The starting design is a 73-residue minibinder that lays two helices against a gamma-glutamylcyclotransferase AIG2-like domain-containing protein from Pseudovibrio.

Target sequence, possibly one domain of the protein: MALYFAYGQLMNPDGMEKRCPGGKAIGPAFMEGYRFIVTSEGTTSMVQAPGSRVHGVLWDVRIGHVATIDGAEALFRKAQHKVFLPVRSGPVTRNALVYFSQTARTGSPHAKIWHDVMVGATHWGFPKTYIEELKGWESRRQ

Starting binder: SKDEEIDAEDERDLRQFKIKAAKKVKRVRRKLKEKGLDGPEGEKYIRELIMELKKQFKDLQLIVERRRAKRAQ

Predicted starting complex, target first:
Amino acid sequence: MALYFAYGQLMNPDGMEKRCPGGKAIGPAFMEGYRFIVTSEGTTSMVQAPGSRVHGVLWDVRIGHVATIDGAEALFRKAQHKVFLPVRSGPVTRNALVYFSQTARTGSPHAKIWHDVMVGATHWGFPKTYIEELKGWESRRQ
Amino acid sequence: SKDEEIDAEDERDLRQFKIKAAKKVKRVRRKLKEKGLDGPEGEKYIRELIMELKKQFKDLQLIVERRRAKRAQ
């Protein structure tokens, strides 16, 4: 079993169940010191930003599921990497797999990805201020 | 024996990854041949694909090792 922090498309429970059947949601979580971005390739990533947070979901998955997640990320992945980082879930900090784009250049999101981000953010009840931050990416590059 | 079941599951998943990776390389080689793209550029593409798959496999192995090391604490 492995912990995976989803802050983009795989926050949508329906998409996650399809890709990783039987994966378990631990719950909403966040990373301190990072800010959410949409990359110039239309995908999601994050950059270091003291004082900011990225909200997402912790998933508990099999290592076979990690291979599937790598494949999903690898459609765009010639520009991505993964690393274990501390993630806050309630009062607990857990090390989880986090995926990053190689580029920090910003752009507009792909429509399908954005739909899944907003469905997930609503489903998991992220703070209203964070949801407003996300909405700023729909038609903008910032 | 819960640990033994998890370890067996991990070994199955690692084996399945290798099988799927080999099938993917074969499929891509076949597609390159069908399109007449199997010259030097096609060979370079295959080498890069294999390197990527080996890196992904190593990542899975490290995840298993990290969990087993934590279990021993």

On binder helix 1, Glu9 and Asp13 meet target Arg62, Asp10, Asp13 and Leu14 gather around target Ile63, and Phe17 rests on target Ala67. On helix 2, Leu60, Ile63, Val64 and Arg66 cover target Ile63, Val66 and Phe84, while Asp59 pairs with target Lys82 and Arg67 reaches target Met1. Note that each chain has an Ile63. All structures, and every verdict on whether an edit helps, harms or leaves binding alone, come from computation rather than measurement.

Each variant is built on, and compared with, the best design so far, called the baseline.

## Variant 1: D10L

Binder Asp10, on helix 1, lies against target Ile63, and the edit makes it a leucine. The variant ranks far lower, and the baseline stands. The binder can no longer be placed reliably, so there are no new contacts to explain why a hydrophobic residue fares so poorly beside an isoleucine.

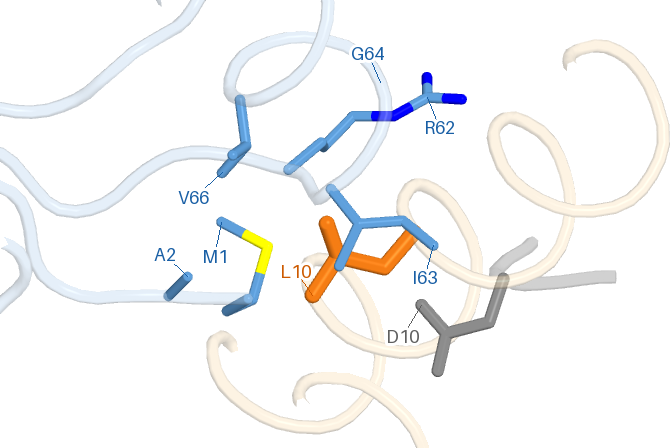
D10L laid onto the earlier design's pose, with the old side chain gray, the new one orange and target residues, including Met1, Arg62 and Ile63, blue. Dashes in these pictures mark polar contacts in a single prediction; the discussion ignores those that don't recur across predictions.

## Variant 2: Q56R

Arginine replaces binder Gln56, a helix 2 residue that only grazes target Asp70. Predicted affinity rises, and Q56R enters the baseline. Arg56 now packs against Asp70, and a longer, positive side chain plausibly suits that acidic neighbor.

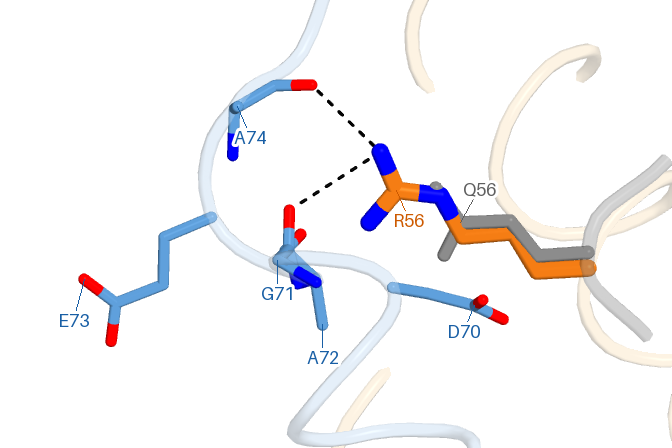
Q56R beside the target stretch from Asp70 to Ala74.

## Variant 3: E9Q

This edit removes the charge from binder Glu9, which in the baseline just brushes target Met1 and Arg62. It is predicted to be tolerated, without a gain, and is not kept. Gln9 rests on Arg62, suggesting that a neutral polar group serves about as well here.

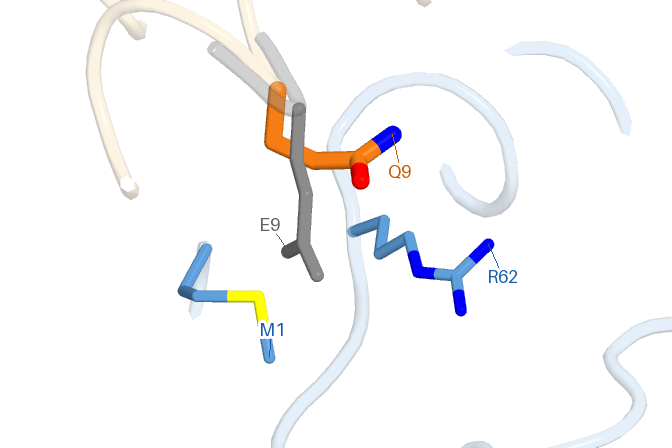
E9Q with target Met1 and Arg62.

## Variant 4: R66I

Binder Arg66 lies on the ring of target Phe84, a strand residue, and becomes isoleucine. The ranking hardly moves, so the baseline is unchanged. The shorter Ile66 finds no lasting partner, which implies that the arginine's contact contributes little.

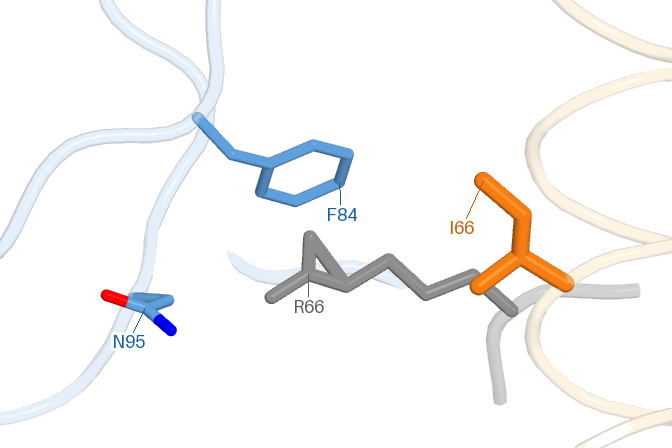
R66I with target Phe84 and Asn95.

## Variant 5: L60F

Binder Leu60 sits against Ile63 and Val66 on a target helix, and the edit enlarges it to phenylalanine. This is predicted to be severely damaging and is dropped. No dependable binding arrangement emerges. A likely reading is that the rigid ring does not fit the space leucine occupies.

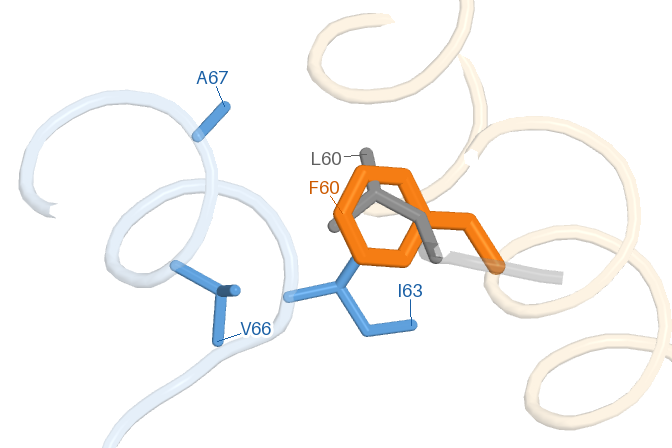
L60F with target Ile63, Val66 and Ala67.

## Variant 6: R67E

Near the end of helix 2, binder Arg67 hydrogen-bonds to the backbone of target Met1. Reversing its charge is computed to be favorable, and R67E is carried forward.

Glu67 packs against target Ala2, and binder Asp10 now bonds to the Met1 backbone. Binder Arg56 trades its packing on target Asp70 for a bond to the backbone of target Ala67. There are apparent costs: binder Leu14 and Tyr45 lose their packing on target Ile63 and Phe76, and binder Asp59 approaches the like-charged Asp70. An acid may suit the target's amino terminus better, although so many shifts leave the cause uncertain.

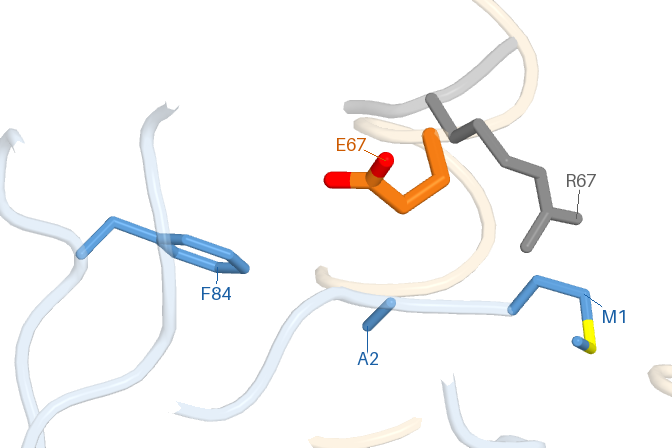
R67E with target Met1, Ala2 and Phe84.

## Variant 7: R56Q

Binder Arg56, now bonded to the backbone of target Ala67, returns to glutamine. Predicted affinity holds steady, and the baseline retains arginine. Gln56 keeps the backbone bond and adds a hydrogen bond to target Asp70. Arginine's earlier advantage seems to depend on context, since with binder Glu67 present either side chain serves.

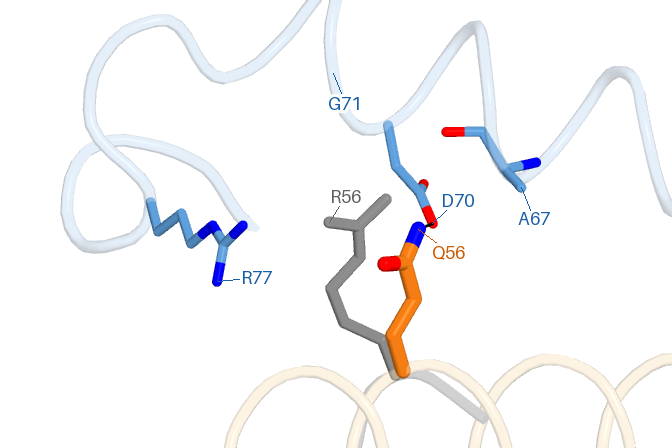
R56Q with target Ala67, Asp70, Gly71 and Arg77.

## Variant 8: D10I

Isoleucine replaces binder Asp10, which hydrogen-bonds to the backbone of target Met1. The variant ranks about level with the baseline and is not adopted. Ile10 packs against target Met1 and Ile63, binder Glu9 gains a salt bridge to target Arg62, and binder Arg56 loses its backbone bond. New contacts may offset the lost ones. Leucine was tested on a different baseline, so either shape or context could explain the contrast.

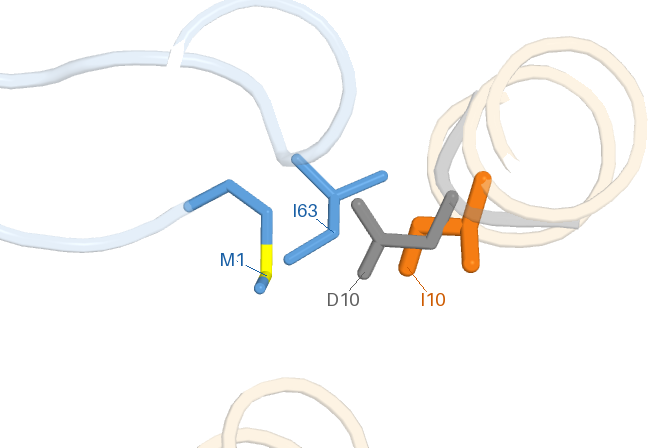
D10I with target Met1 and Ile63.

## Variant 9: R56F

Here phenylalanine takes the place of binder Arg56, the partner of the target Ala67 backbone. Predicted affinity falls, and arginine stays. The ring lies on target Asp70 and Leu75, but the hydrogen bond is gone. As both arginine and glutamine do better, the position appears to prefer a hydrogen-bond donor.

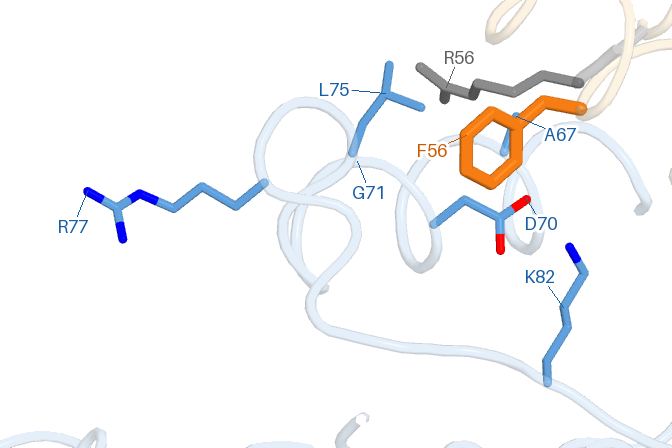
R56F among target residues including Ala67, Asp70 and Leu75.

## Variant 10: K24R/E52A/R56Q/R66I

Binder Lys24 and Glu52 have no regular target contact, Arg56 bonds to the target Ala67 backbone, and Arg66 lies on target Phe84. Changing them together is predicted to be advantageous, and all four edits join the baseline.

Arg24 skims target Ala72, Leu75 and Phe76, and Ala52 just reaches Leu75. Gln56 bonds to target Ala67 and Asp70 while packing on Leu75, and Ile66 now holds Phe84. Elsewhere, binder Glu9 forms a salt bridge with target Arg62, binder Tyr45 meets Phe76, and binder Glu67 bonds to the target Leu3 backbone. Better seating around Leu75 and Phe76 may contribute, but no single edit can be credited, and R56Q and R66I were each neutral alone.

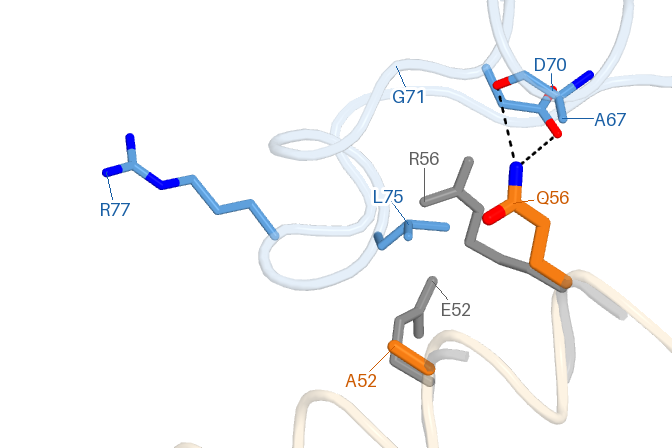
R56Q and E52A with target residues including Ala67, Asp70 and Leu75.

## Variant 11: L60V

Binder Leu60, now touching target Ile63, Val66 and Ala67, is shortened to valine. Predicted affinity falls sharply, so leucine remains. Val60 reaches only target Ile63, and binder Asp10 and Glu67 lose contacts too. With both a larger and a smaller residue faring badly, this site probably selects for shape as well as hydrophobicity.

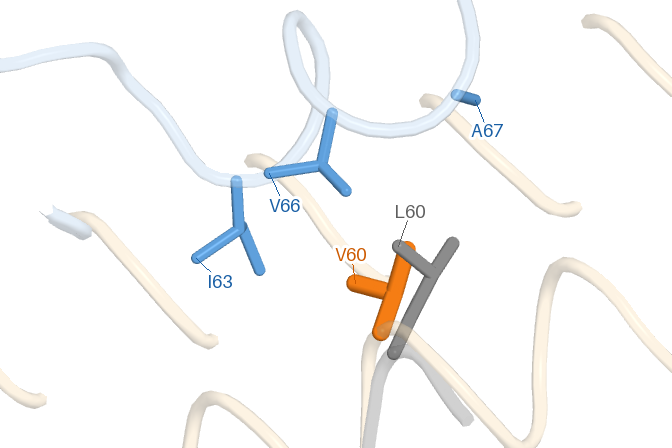
L60V with target Ile63, Val66 and Ala67.

## Variant 12: E9Q/D10N/R15K/L53H

Binder Glu9 forms a salt bridge with target Arg62, and Asp10 contacts target Met1 and Ile63. Binder Arg15 has no stable partner, while Leu53 grazes target Leu75. The combination ranks lower and is set aside. Gln9 keeps its packing without the salt bridge, Asn10 keeps only the Met1 bond, and neither Lys15 nor His53 engages the target. Binder Ile6, Glu67 and Lys70 also lose contacts. Neutralizing two acids near Arg62 may be the cost, though the edits cannot be separated.

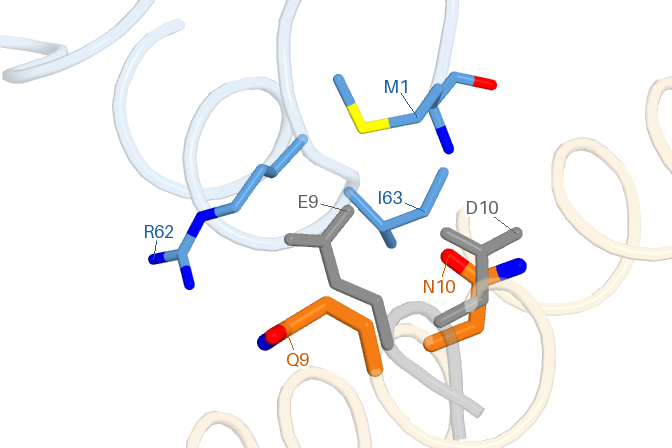
D10N and E9Q with target Met1, Arg62 and Ile63.

## Variant 13: K70H

Binder Lys70 hydrogen-bonds to the backbone of target Asn95. Histidine in its place is computed to be neutral and is not retained. His70 packs against Asn95 instead, so this edge of the interface seems to accept either kind of contact.

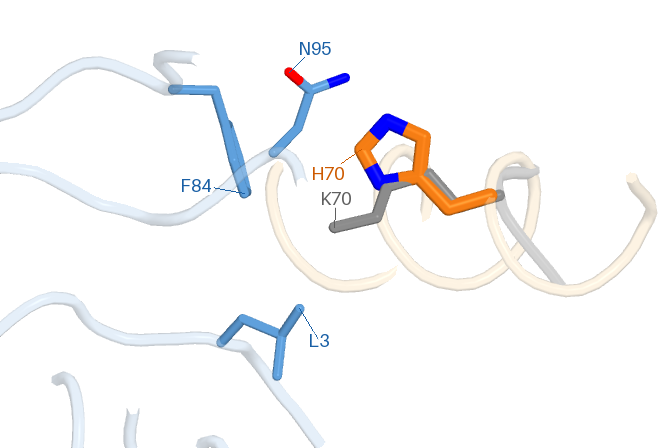
K70H with target Leu3, Phe84 and Asn95.

## Variant 14: R24M/L49Y/V64P/E67I

Binder Arg24 lightly touches the region around target Leu75, Leu49 lies on target Phe76, and Val64 on target Ile63. Binder Glu67 contacts target Ala2, Phe84 and the Leu3 backbone. The set is computed to be strongly unfavorable and is discarded. Met24 and Tyr49 make no sustained contact, while Pro64 and Ile67 preserve the packing, though Ile67 lacks the Leu3 bond. Proline, with no backbone NH, may disrupt helix 2, but any of the edits could share the blame.

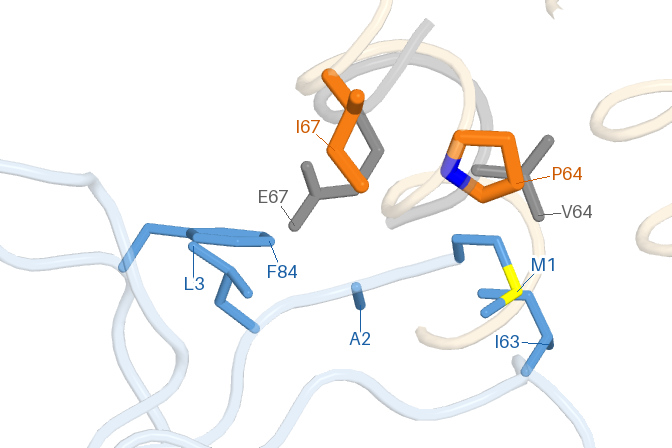
E67I and V64P with target residues including Ala2, Leu3, Ile63 and Phe84.

## Variant 15: Y45L

Binder Tyr45, which leans on target Phe76, becomes leucine. Predicted affinity is essentially unchanged, and tyrosine stays. Leu45 has no persistent contact, so this aromatic pairing looks dispensable, perhaps because binder Glu48 and Leu49 also cover Phe76.

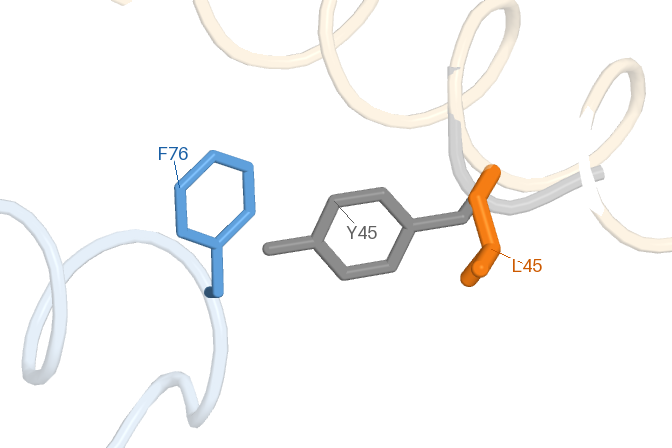
Y45L with target Phe76.

## Variant 16: D10H/L14W/Q56L/I63V

On helix 1, Asp10 contacts target Met1 and Ile63, and Leu14 brushes the latter. On helix 2, Gln56 engages target Ala67, Asp70 and Leu75, and binder Ile63 lies on target Phe84 and Leu97. The variant ranks much lower and is not kept. Its position on the target is too uncertain to read contacts from. Tryptophan's bulk, lost hydrogen bonds and the smaller valine are all possible causes.

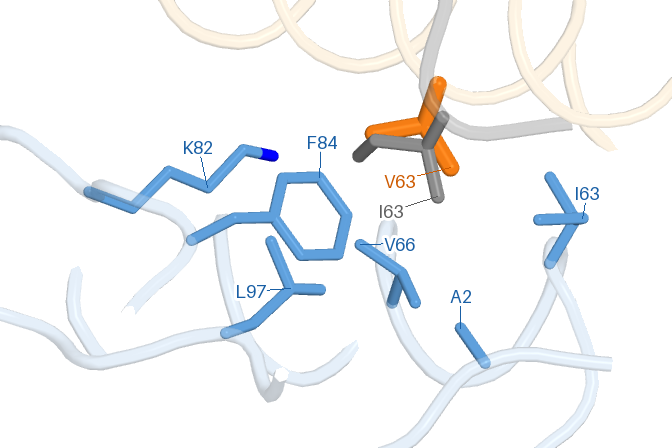
The binder's I63V edit with target residues including Val66, Phe84 and Leu97.

## Variant 17: D13N

Binder Asp13 packs against target Arg62 and forms a salt bridge with it. Asparagine has nearly the same shape but no charge. The edit is predicted to be highly damaging, and aspartate remains. Asn13 touches only target Gly64, and binder Glu67 and Lys70 lose their bonds to the target backbone. The charge pair probably anchors the binder, in contrast to binder position 9, where an amide alone was tolerated on an earlier baseline.

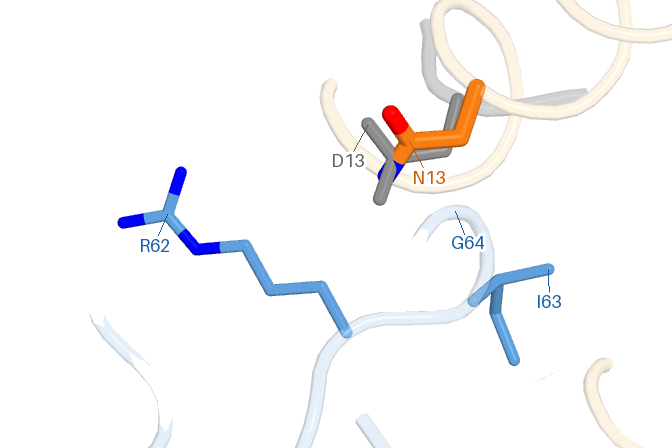
D13N with target Arg62, Ile63 and Gly64.

## Variant 18: I63M

Binder Ile63, resting on target Phe84 and Leu97, becomes methionine. Predicted affinity falls steeply, and the edit is rejected. Met63 keeps both partners and adds target Ile63 and Val66, yet binder Asp10, Ile66 and Glu67 lose their packing on target Ile63, Phe84 and Ala2, respectively. The longer side chain may gain its own contacts by unseating others.

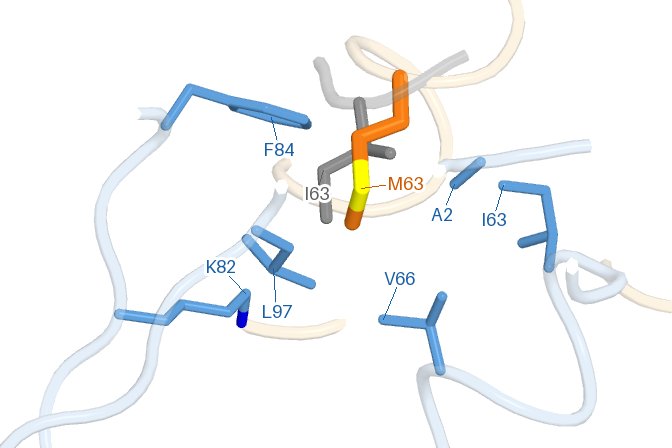
The binder's I63M edit with target residues including Ile63, Val66, Phe84 and Leu97.

## The final design and what the target favors

The best design is variant 10, which carries K24R/E52A/R66I/R67E relative to the start, with position 56 back at glutamine. It ranks far higher than the starting design, and its interface is predicted with confidence.

Final binder: SKDEEIDAEDERDLRQFKIKAAKRVKRVRRKLKEKGLDGPEGEKYIRELIMALKKQFKDLQLIVEIERAKRAQ

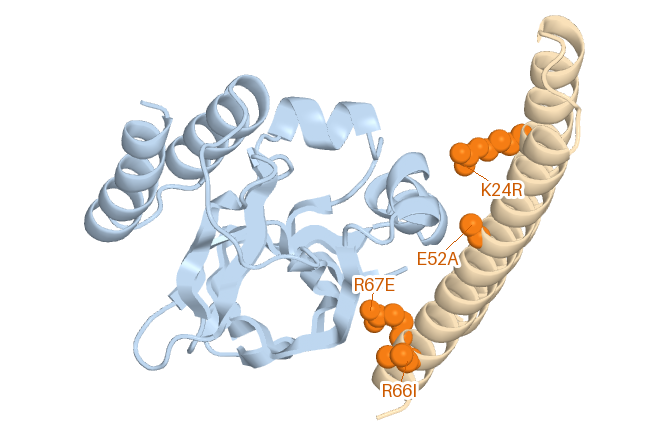
The whole final complex, with the target pale blue, the binder pale orange and side chains that differ from the start as orange spheres.

The predictions favor a closely fitted hydrophobic center next to a charge pair. Binder Leu60 covers target Ile63, Val66 and Ala67, binder Ile63 sits on target Phe84 and Leu97, and the acidic binder Asp13 holds target Arg62. Around this center, they favor a hydrogen-bond donor, glutamine or arginine, at binder position 56 near target Ala67 and Asp70, and glutamate over arginine at binder position 67 beside the target's first residues. Binder Arg24, Ala52 and Ile66 are supported as gains only in combination with Gln56.

Binder positions 9, 45, 66 and 70 each tolerate the single edit tried, while position 10 accepts isoleucine in one setting and rejects leucine in another. The predictions argue against resizing Leu60, lengthening binder Ile63, neutralizing Asp13 or placing phenylalanine at position 56, and, less directly, against proline within helix 2.